Side-chain swaps in a nanobody against a PEP-CTERM protein

The target is a bacterial PEP-CTERM protein-sorting domain-containing protein, and the sequence used here may be just one domain of it. The site is built mostly from loops, together with a little strand and helix, and it mixes aromatic side chains with charged ones.

Target sequence: MQNKILKGLSLALVLGAGSANAALMFDQNVTPDVIFGSGNANGSFTVDQNNGVELGLRGKLRHNAAGAPENTFNSNGDGTYSFNPGVAPTQAFPTAEWSFEWSINTNFDDSSGYNLSDLTFLLGLDSDPSLSTNFADSFDVINGAPCFDHALGNNGTGNGGGLATDCGAATAAADYSANIGSFNVAQNSWKPHWFLTGFDPTVDGTYDFFLAAFASDGSELARTSMQIIVGEGGSAEIPEPAPLMLLLSGLLGLTAARKFKKK

Starting nanobody: EVQLVESGGRLVRTGGSLRLSCAASGSLNGLAFMGWFRQAPGKEREVVALIPLSVGKTWHADFVKGRFTISRDNAKNTVYLQMNSLKPEDTAVYYCAAESFRDDGDYWGQGTQVTVSS

Predicted complex (target, then binder):
């Protein structure tokens, strides 16, 4: 709808605000740091900062040849991250070598005053290895359960200093509720097979992720996205036979300027 | 730190049933999933089933779907694998594992032997 601003003089403004993906900042640190696990380097996040809210996504090598994590992100500089297909070294099917990592800071510059409990969120999880997407696995990573084990913190929390709620305790729901009412930072590092239905680490694929934050009135405050490219990436949808595609293109004449699928 | 202790592995006949248990001691803080892996002689280790500790999807391998069911008793910090309609190819050492979200490695039990005879 307002993407018809792309047709108008406001091209610089639209490109500055963007088509949805063009507004993102690539290869950024998140605020205040990476607060899960000790020694995980900050950097290589694809970030949006808007309305005092910061959202970040990245890929990270979770299992090197020794089976250990390392600070290798394989960022391509455009919101995409590249990893090898295969079962991770020292691991068993369906464990991939990579993880997807996310960061939420509801008050990164002290301007919003939000804590985590003040907003809602959606983590978009694409389970389809082709260039098509299937976001059926998506959920609110903060409010979608009575307790999550995320690393939680504030703008003063150092590397690895996040607090994780004990979701096994009898008081888990109350503890988590209190924690998200007091903290503005949440982060986690997740294996794809934990969340992506039907995930097979051995196939080439393109996996889309997004993270969005919403005010209580439903307005979107911030949004980031990334792709994890495994091997040669996902295949396009199976096209019609070439004669039919040529016929359709010739009859319509309008499709020459359009891609079949956005990256 | 978590320690995992499996129990329940034994000899059963084809078509029989068996329930494995994995008791976790210590803090589960920082763990995302628990589950069962297996390794038959001369084969690579493979995931049998996984269950989330907070969020995520319960997962079963295709080769056990409809026959095995993972479950959890939060009060006992215990994960179970109910194994029905057992086949000789289910013969393996079954390992309990806990997977960390903190990117600092996984925890493994010592394993329990399941043998399915004809």
């Amino acid at each position: 709808m307002q993407n018809k601003i792309l047709k108008g003089l406001s091209l610089a403004l639209v490109l500055g605000a963007g088509s949805a993906n063009a507004a993102l900042m690539f290869d950024q640190n998140v605020t205040p740091d990476v607060i899960f696990g000790s020694g995980n380097a900050n950097g290589s996040f694809t970030v949006d900062q808007n309305n005092g809210v910061e959202l970040g996504l990245r890929g990270k090598l979770r299992h090197n040849a020794a089976g250990a994590p390392e600070n290798t992100f394989n960022s391509n500089g455009d919101g995409t991250y590249s990893f090898n297909p295969g079962v991770a070294p020292t691991q068993a099917f369906p464990t991939a070598e990579w993880s997807f990592e996310w960061s939420i800071n509801t008050n990164f510059d002290d301007s919003s005053g939000y804590n985590l409990s003040d907003l809602t969120f959606l983590l978009g999880l694409d389970s389809d290895p082709s260039l098509s997407t299937n976001f059926a696995d998506s959920f609110d990573v903060i409010n979608g359960a009575p307790c999550f084990d995320h690393a939680l913190g504030n703008n003063g929390t150092g590397n690895g200093g996040g607090l994780a709620t004990d979701c096994g305790a009898a008081t888990a729901a109350a503890d988590y509720s209190a924690n998200i009412g007091s903290f503005n930072v949440a982060q986690n590092s997740w294996k794809p097979h934990w969340f992506l239905t039907g995930f097979d680490p051995t196939v080439d694929g393109t996996y889309d992720f997004f993270l969005a934050a919403f005010a209580s009135d439903g307005s979107e405050l911030a949004r980031t996205s990334m792709q994890i490219i495994v091997g040669e990436g996902g295949s396009a949808e199976i096209p019609e036979p070439a004669p039919l595609m040529l016929l359709l293109s010739g009859l319509l004449g309008l499709t020459a300027a359009r891609k079949f699928k956005k990256k | 730190e978590v320690q995992l202790v499996e129990s329940g592995g034994r000899l059963v006949r084809t078509g029989g049933s068996l329930r494995l248990s994995c008791a976790a001691s210590g803090s589960l803080n920082g763990l995302a999933f628990m589950g069962w892996f297996r390794q038959a002689p001369g084969k690579e280790r493979e995931v049998v089933a996984l269950i989330p500790l907070s969020v995520g999807k319960t997962w079963h391998a295709d080769f056990v779907k409809g026959r095995f069911t993972i479950s959890r008793d939060n009060a006992k910090n215990t994960v179970y694998l109910q194994m029905n309609s057992l086949k000789p190819e289910d013969t393996a050492v079954y390992y309990c594992a806990a997977e960390s979200f903190r990117d600092d490695g996984d925890y493994w039990g010592q394993g329990t032997q399941v043998t399915v005879s004809s």

Residues are numbered sequentially along each chain, not by an antibody scheme. All structures are models, and computation, not experiment, decides whether a swap strengthens binding, weakens it or leaves it alone. Each round alters the best design so far, called the incumbent, and is judged against it. At the start, the nanobody meets the target with its three binding loops, CDR1, CDR2 and CDR3, and part of its framework.

Round 1 makes the swap D104L in CDR3, and computed binding goes down. The binder's Asp104 has no lasting contact with the target, and the leucine variant cannot be placed reliably, so the contacts do not explain the loss. The starting design remains the incumbent.

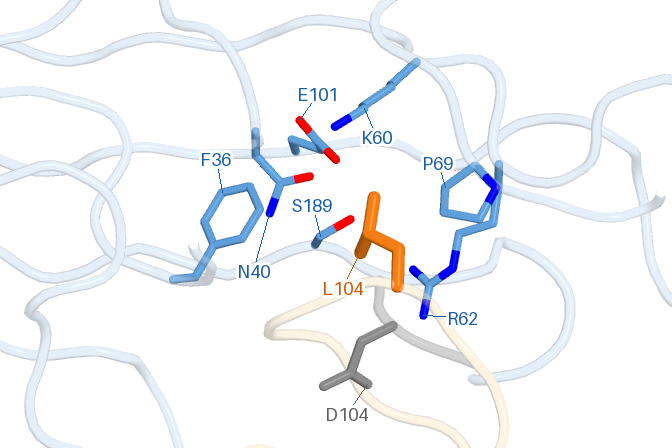
D104L, with the old side chain gray, the new one orange and target residues, including Lys60, Arg62 and Pro69, blue. These views use one predicted model apiece and draw its polar contacts as dashes; a bond that most other predictions lack is treated as absent in the text.

Round 2 tries R102Y in CDR3, and the variant is predicted to bind more tightly. The arginine only grazes the target's Gly37, Arg62 and Ala164, whereas the tyrosine rests against target Phe36 and Gly37. A flat ring probably suits this patch, where glycine leaves the backbone exposed. Elsewhere, binder Ser54 gains a hydrogen bond to target Asp149. R102Y is carried forward.

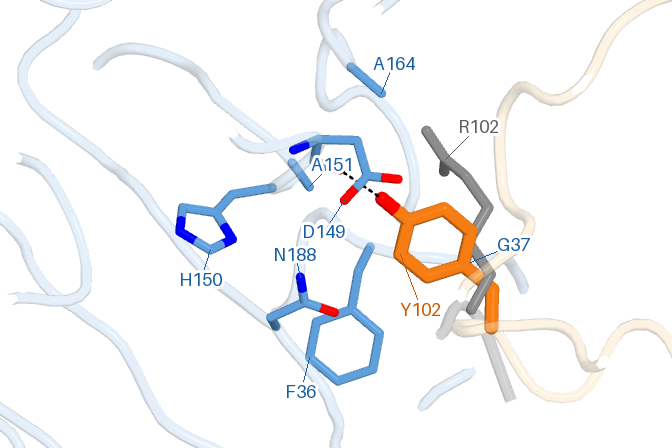
R102Y with target residues including Phe36, Gly37 and Ala164.

In round 3, A32S in CDR1 sends computed binding sharply down. The binder's Ala32 sets its methyl group against target Trp194, and with serine the model finds no convincing arrangement of the complex. The added hydroxyl may be costly to bury against an aromatic ring.

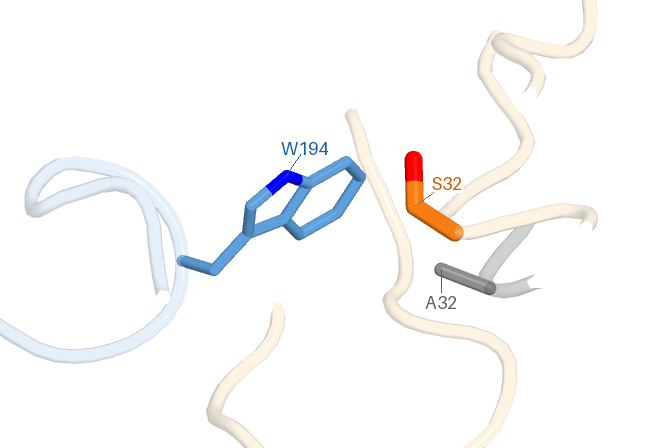
A32S beside target Trp194.

Round 4 combines A32P with Y102M, and the pair is predicted to bind far more weakly. The swaps replace the alanine on target Trp194 and the ring on target Phe36 and Gly37, and no dependable pose results. Proline may distort CDR1 and methionine lacks a flat face, but their effects cannot be separated.

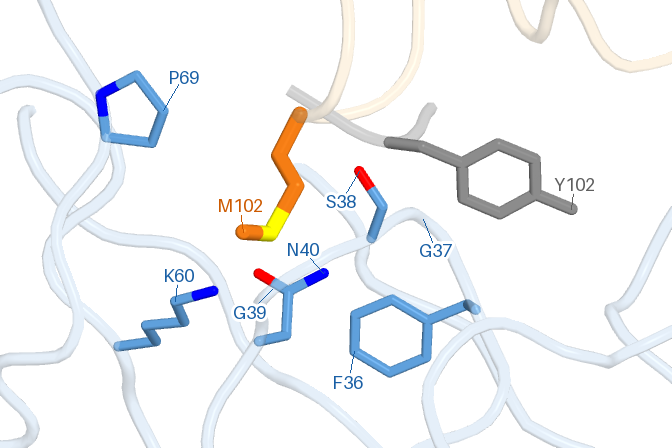
Y102M, with the variant laid onto the earlier design's pose, near target Phe36, Gly37 and Ser38.

Round 5 puts E99Y into CDR3. Computed binding falls steeply. The binder's Glu99 forms a salt bridge with target Lys191, and it both touches and hydrogen-bonds to target Trp194. The variant's placement is uncertain, but a bulky, neutral tyrosine is unlikely to reproduce what the carboxylate does.

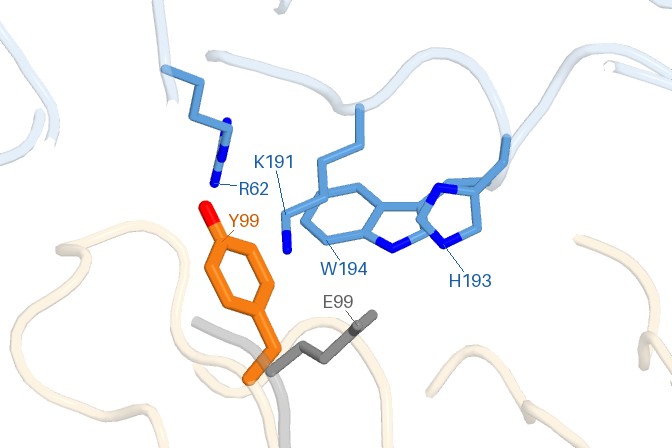
E99Y, with the variant laid onto the earlier design's pose, among target Arg62, Lys191, His193 and Trp194.

Round 6 pairs F33L in CDR1 with F101P in CDR3, and much weaker binding is predicted. Both phenylalanines lie against target Trp194. Binder Phe101 also covers the target's Asp149, Asn188 and Trp190, while its backbone hydrogen-bonds to target Arg62. The variant has no trustworthy pose. Lost aromatic packing is a plausible cause, though neither swap can be blamed alone.

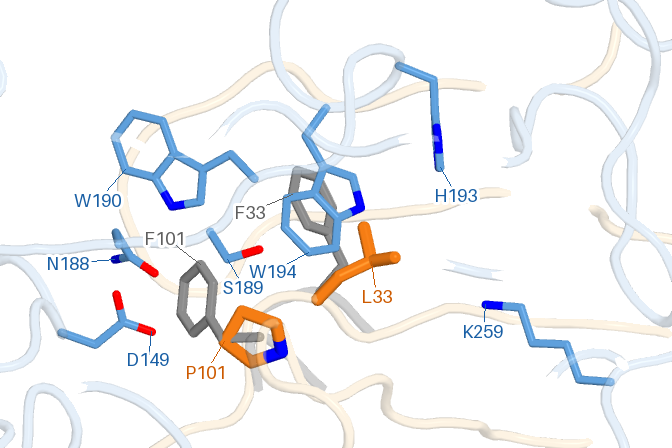
F101P and F33L with target residues including Asp149, Asn188, Trp190 and Trp194.

Round 7 tests G56S in CDR2, and computed binding is essentially unchanged. The glycine brushes target Trp194 and Phe195, while the serine has no persistent partner and the nanobody sits differently on the target. Similar outcomes need not mean similar structures. The incumbent keeps its glycine.

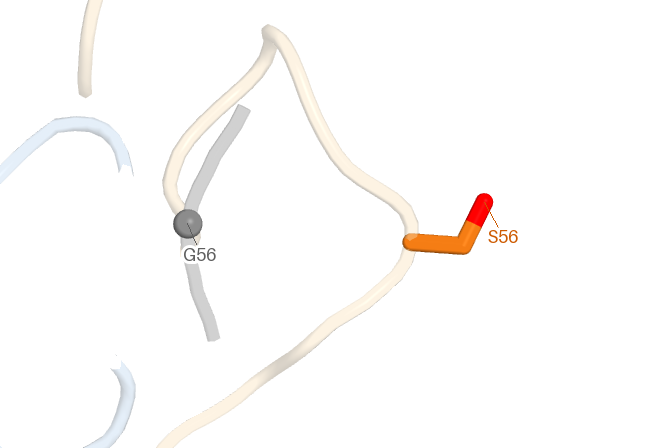
G56S, with the old binder laid onto the new pose and no target residue near enough to draw.

Round 8 joins W59L in CDR2 to D104L in CDR3, and computed binding goes up greatly. Binder Trp59 lies on target Phe93 and Pro94, whereas Leu59 only skims target His193. Binder position 104 has no stable contact before or after. The gains appear elsewhere: binder Arg45 meets target Ala92, binder Val47 gives up that alanine but makes a backbone hydrogen bond with target Phe93, and binder Glu99 hydrogen-bonds to target His193.

A smaller residue at binder position 59 may let the framework settle against the target. D104L alone lowered computed binding, which points toward W59L, but that comparison preceded R102Y, and W59L is not tested alone. The credit belongs to the pair, and both enter the incumbent.

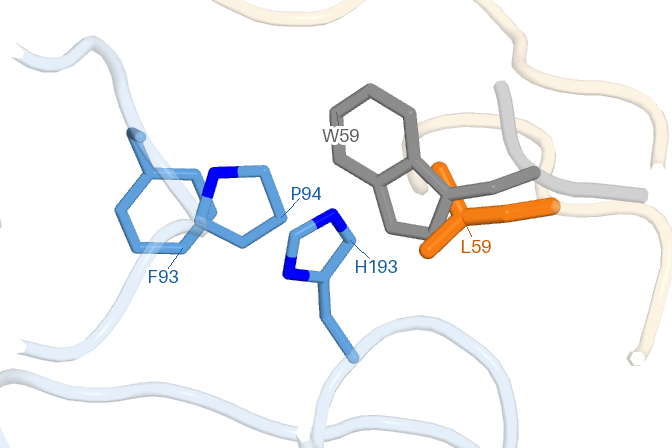
W59L with target Phe93, Pro94 and His193.

With A32I in round 9, the nanobody is predicted to bind much more weakly. The alanine's fit against target Trp194 gives way to a complex that cannot be modelled with confidence. Since polar serine and nonpolar isoleucine both fare badly, limited room is a likelier common explanation than polarity.

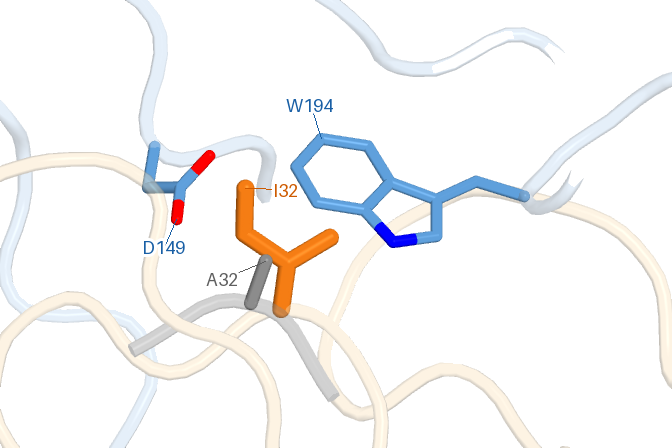
A32I with target Asp149 and Trp194.

Round 10 introduces S100M in CDR3, and computed binding rises. Serine and methionine make the same backbone hydrogen bond to target Arg62, so the contacts leave the gain unexplained. Met100 joins the incumbent.

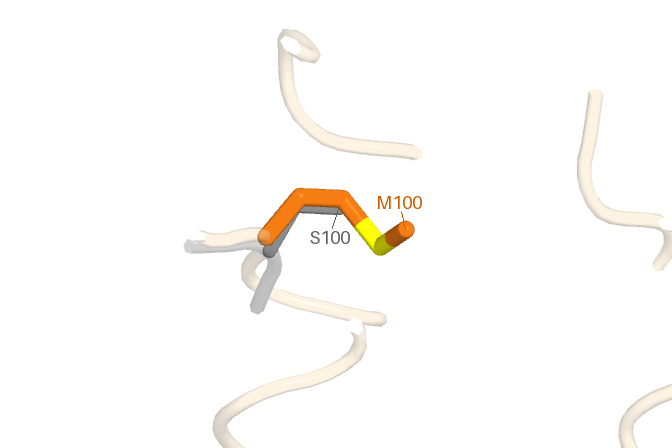
S100M, with no target residue near enough to draw.

Round 11 makes F33I, which is predicted to bind more weakly. Isoleucine still touches target Trp194, as phenylalanine does. A branched aliphatic group presumably matches the broad indole less well than another ring, so keeping a contact is not the same as keeping its quality.

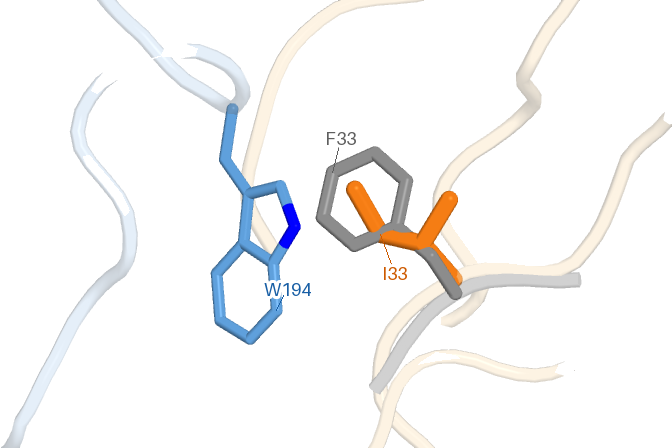
F33I beside target Trp194.

In round 12, D106W in CDR3 takes computed binding far down. The aspartate's salt bridge to target Lys191 is exchanged for glancing contacts with the target's Gln91, Thr95 and His193. Binder Glu99 picks up the lysine, but the framework loses Arg45's contact with target Ala92 and Val47's backbone bond to target Phe93. The tryptophan seems both to remove a useful charge and to disturb the wider fit.

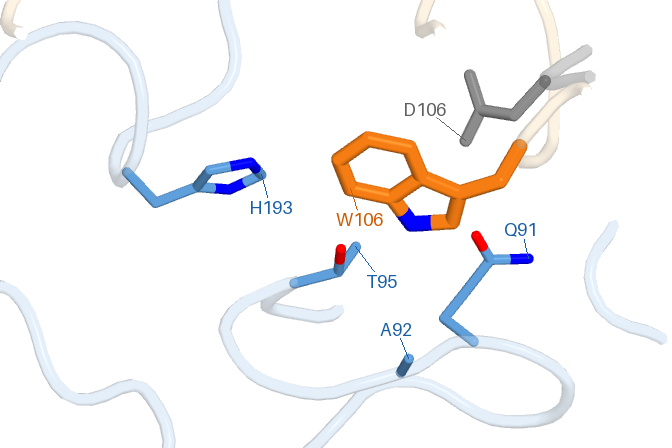
D106W, with the old binder laid onto the new pose, near target Gln91, Ala92, Thr95 and His193.

Round 13 changes CDR2 with V55Y and L59G. The prediction is much weaker binding. Binder Val55 nestles among the target's Phe139, Phe148, Trp190 and Phe195. Tyrosine keeps the first two and reaches target Ala145, but leaves the others, and binder Lys57 loses its backbone bond to target Trp194. Glycine, meanwhile, gives up the leucine's faint touch on target Pro94. The tyrosine may be too large for the pocket, or the glycine may loosen the chain; this round cannot say which.

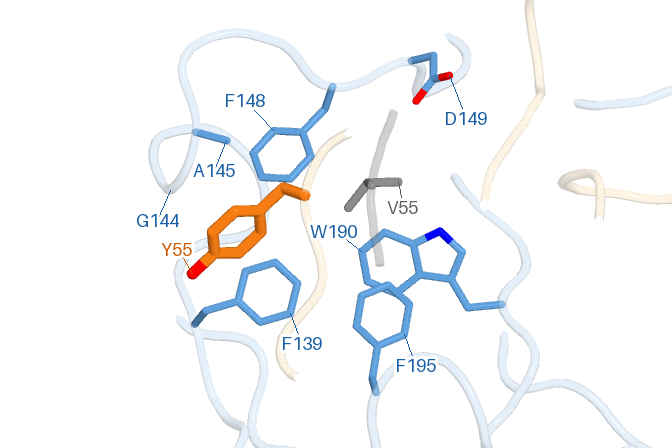
V55Y with target residues including Phe139, Ala145, Phe148, Trp190 and Phe195.

Round 14 tries S54A in CDR2, and computed binding holds about level. Alanine loses the serine's hydrogen bond to target Asp149, but stays against that residue and also meets target Cys167. The bond may be worth little in competition with water, or the new packing may offset its loss. The incumbent retains serine.

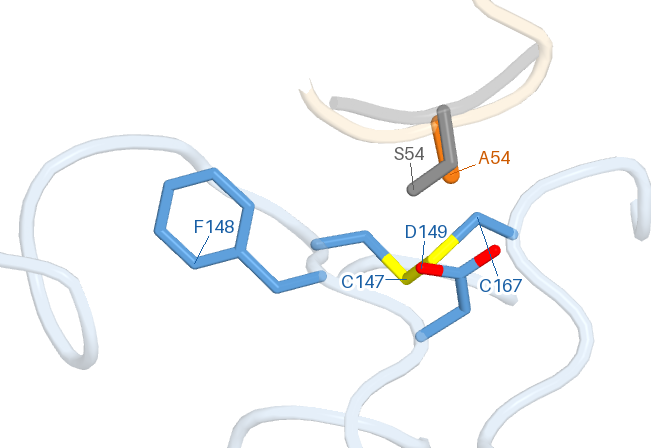
S54A with target Cys147, Phe148, Asp149 and Cys167.

Round 15 makes G56L, and computed binding drops a long way. Where glycine hardly reaches the target, leucine presses on its Phe148 and Phe195. Other contacts form too, but binder Val55 loses target Phe139 and Phe148, and binder Ser54 loses its bond to target Asp149. Leucine appears to crowd its neighbor out of the aromatic pocket, at a cost the smaller serine does not incur.

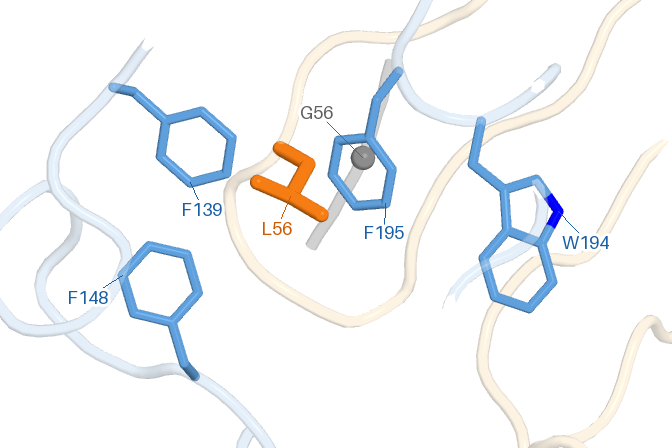
G56L with target Phe139, Phe148, Trp194 and Phe195.

Round 16 tests F33N, and the variant is predicted to bind far more weakly. Asparagine still meets target Trp194, but the nanobody shifts. Binder Leu50 moves onto that tryptophan as binder Ala32 leaves it, and the hydrogen bonds from binder Val47 to target Phe93 and from binder Glu99 to target His193 disappear. The order of phenylalanine, then isoleucine, then asparagine suggests that this position needs a large nonpolar surface, preferably aromatic.

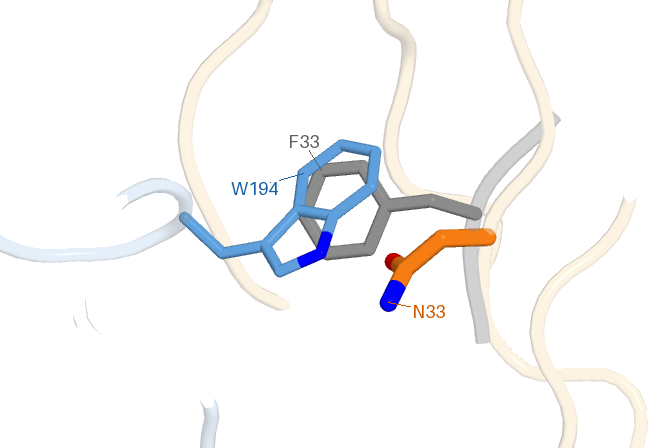
F33N beside target Trp194.

The best design of the series is the incumbent from round 10, carrying W59L, S100M, R102Y and D104L. It is predicted to bind far more tightly than the start, and its interface is modelled with confidence.

Its sequence: EVQLVESGGRLVRTGGSLRLSCAASGSLNGLAFMGWFRQAPGKEREVVALIPLSVGKTLHADFVKGRFTISRDNAKNTVYLQMNSLKPEDTAVYYCAAEMFYDLGDYWGQGTQVTVSS

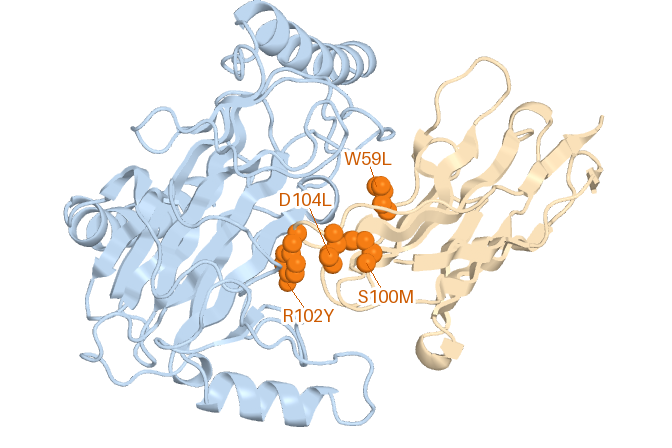
The whole final complex, with the target pale blue, the binder pale orange and the side chains that differ from the start as orange spheres.

Against this target, the predictions favor a binder that surrounds target Trp194 with a small alanine at position 32, aromatic rings at 33 and 101, and a hydrogen-bonding glutamate at 99. They favor a compact valine at binder position 55 for the target's aromatic pocket, with little bulk at 56, although the evidence for 55 and 101 comes from paired swaps. Tyrosine at binder position 102 suits target Phe36 and Gly37, and aspartate at 106 complements target Lys191. Binder Val47 and Lys57 supply backbone hydrogen bonds, and the lysine pairs with target Asp137, but neither is varied here.

The predictions also prefer methionine at binder position 100 and the leucines at 59 and 104 together, though these side chains make little direct contact, and they accept serine or alanine at 54. They argue against enlarging position 32, removing the ring at 33, putting leucine at 56, or trading the acids at 99 and 106 for large aromatic residues.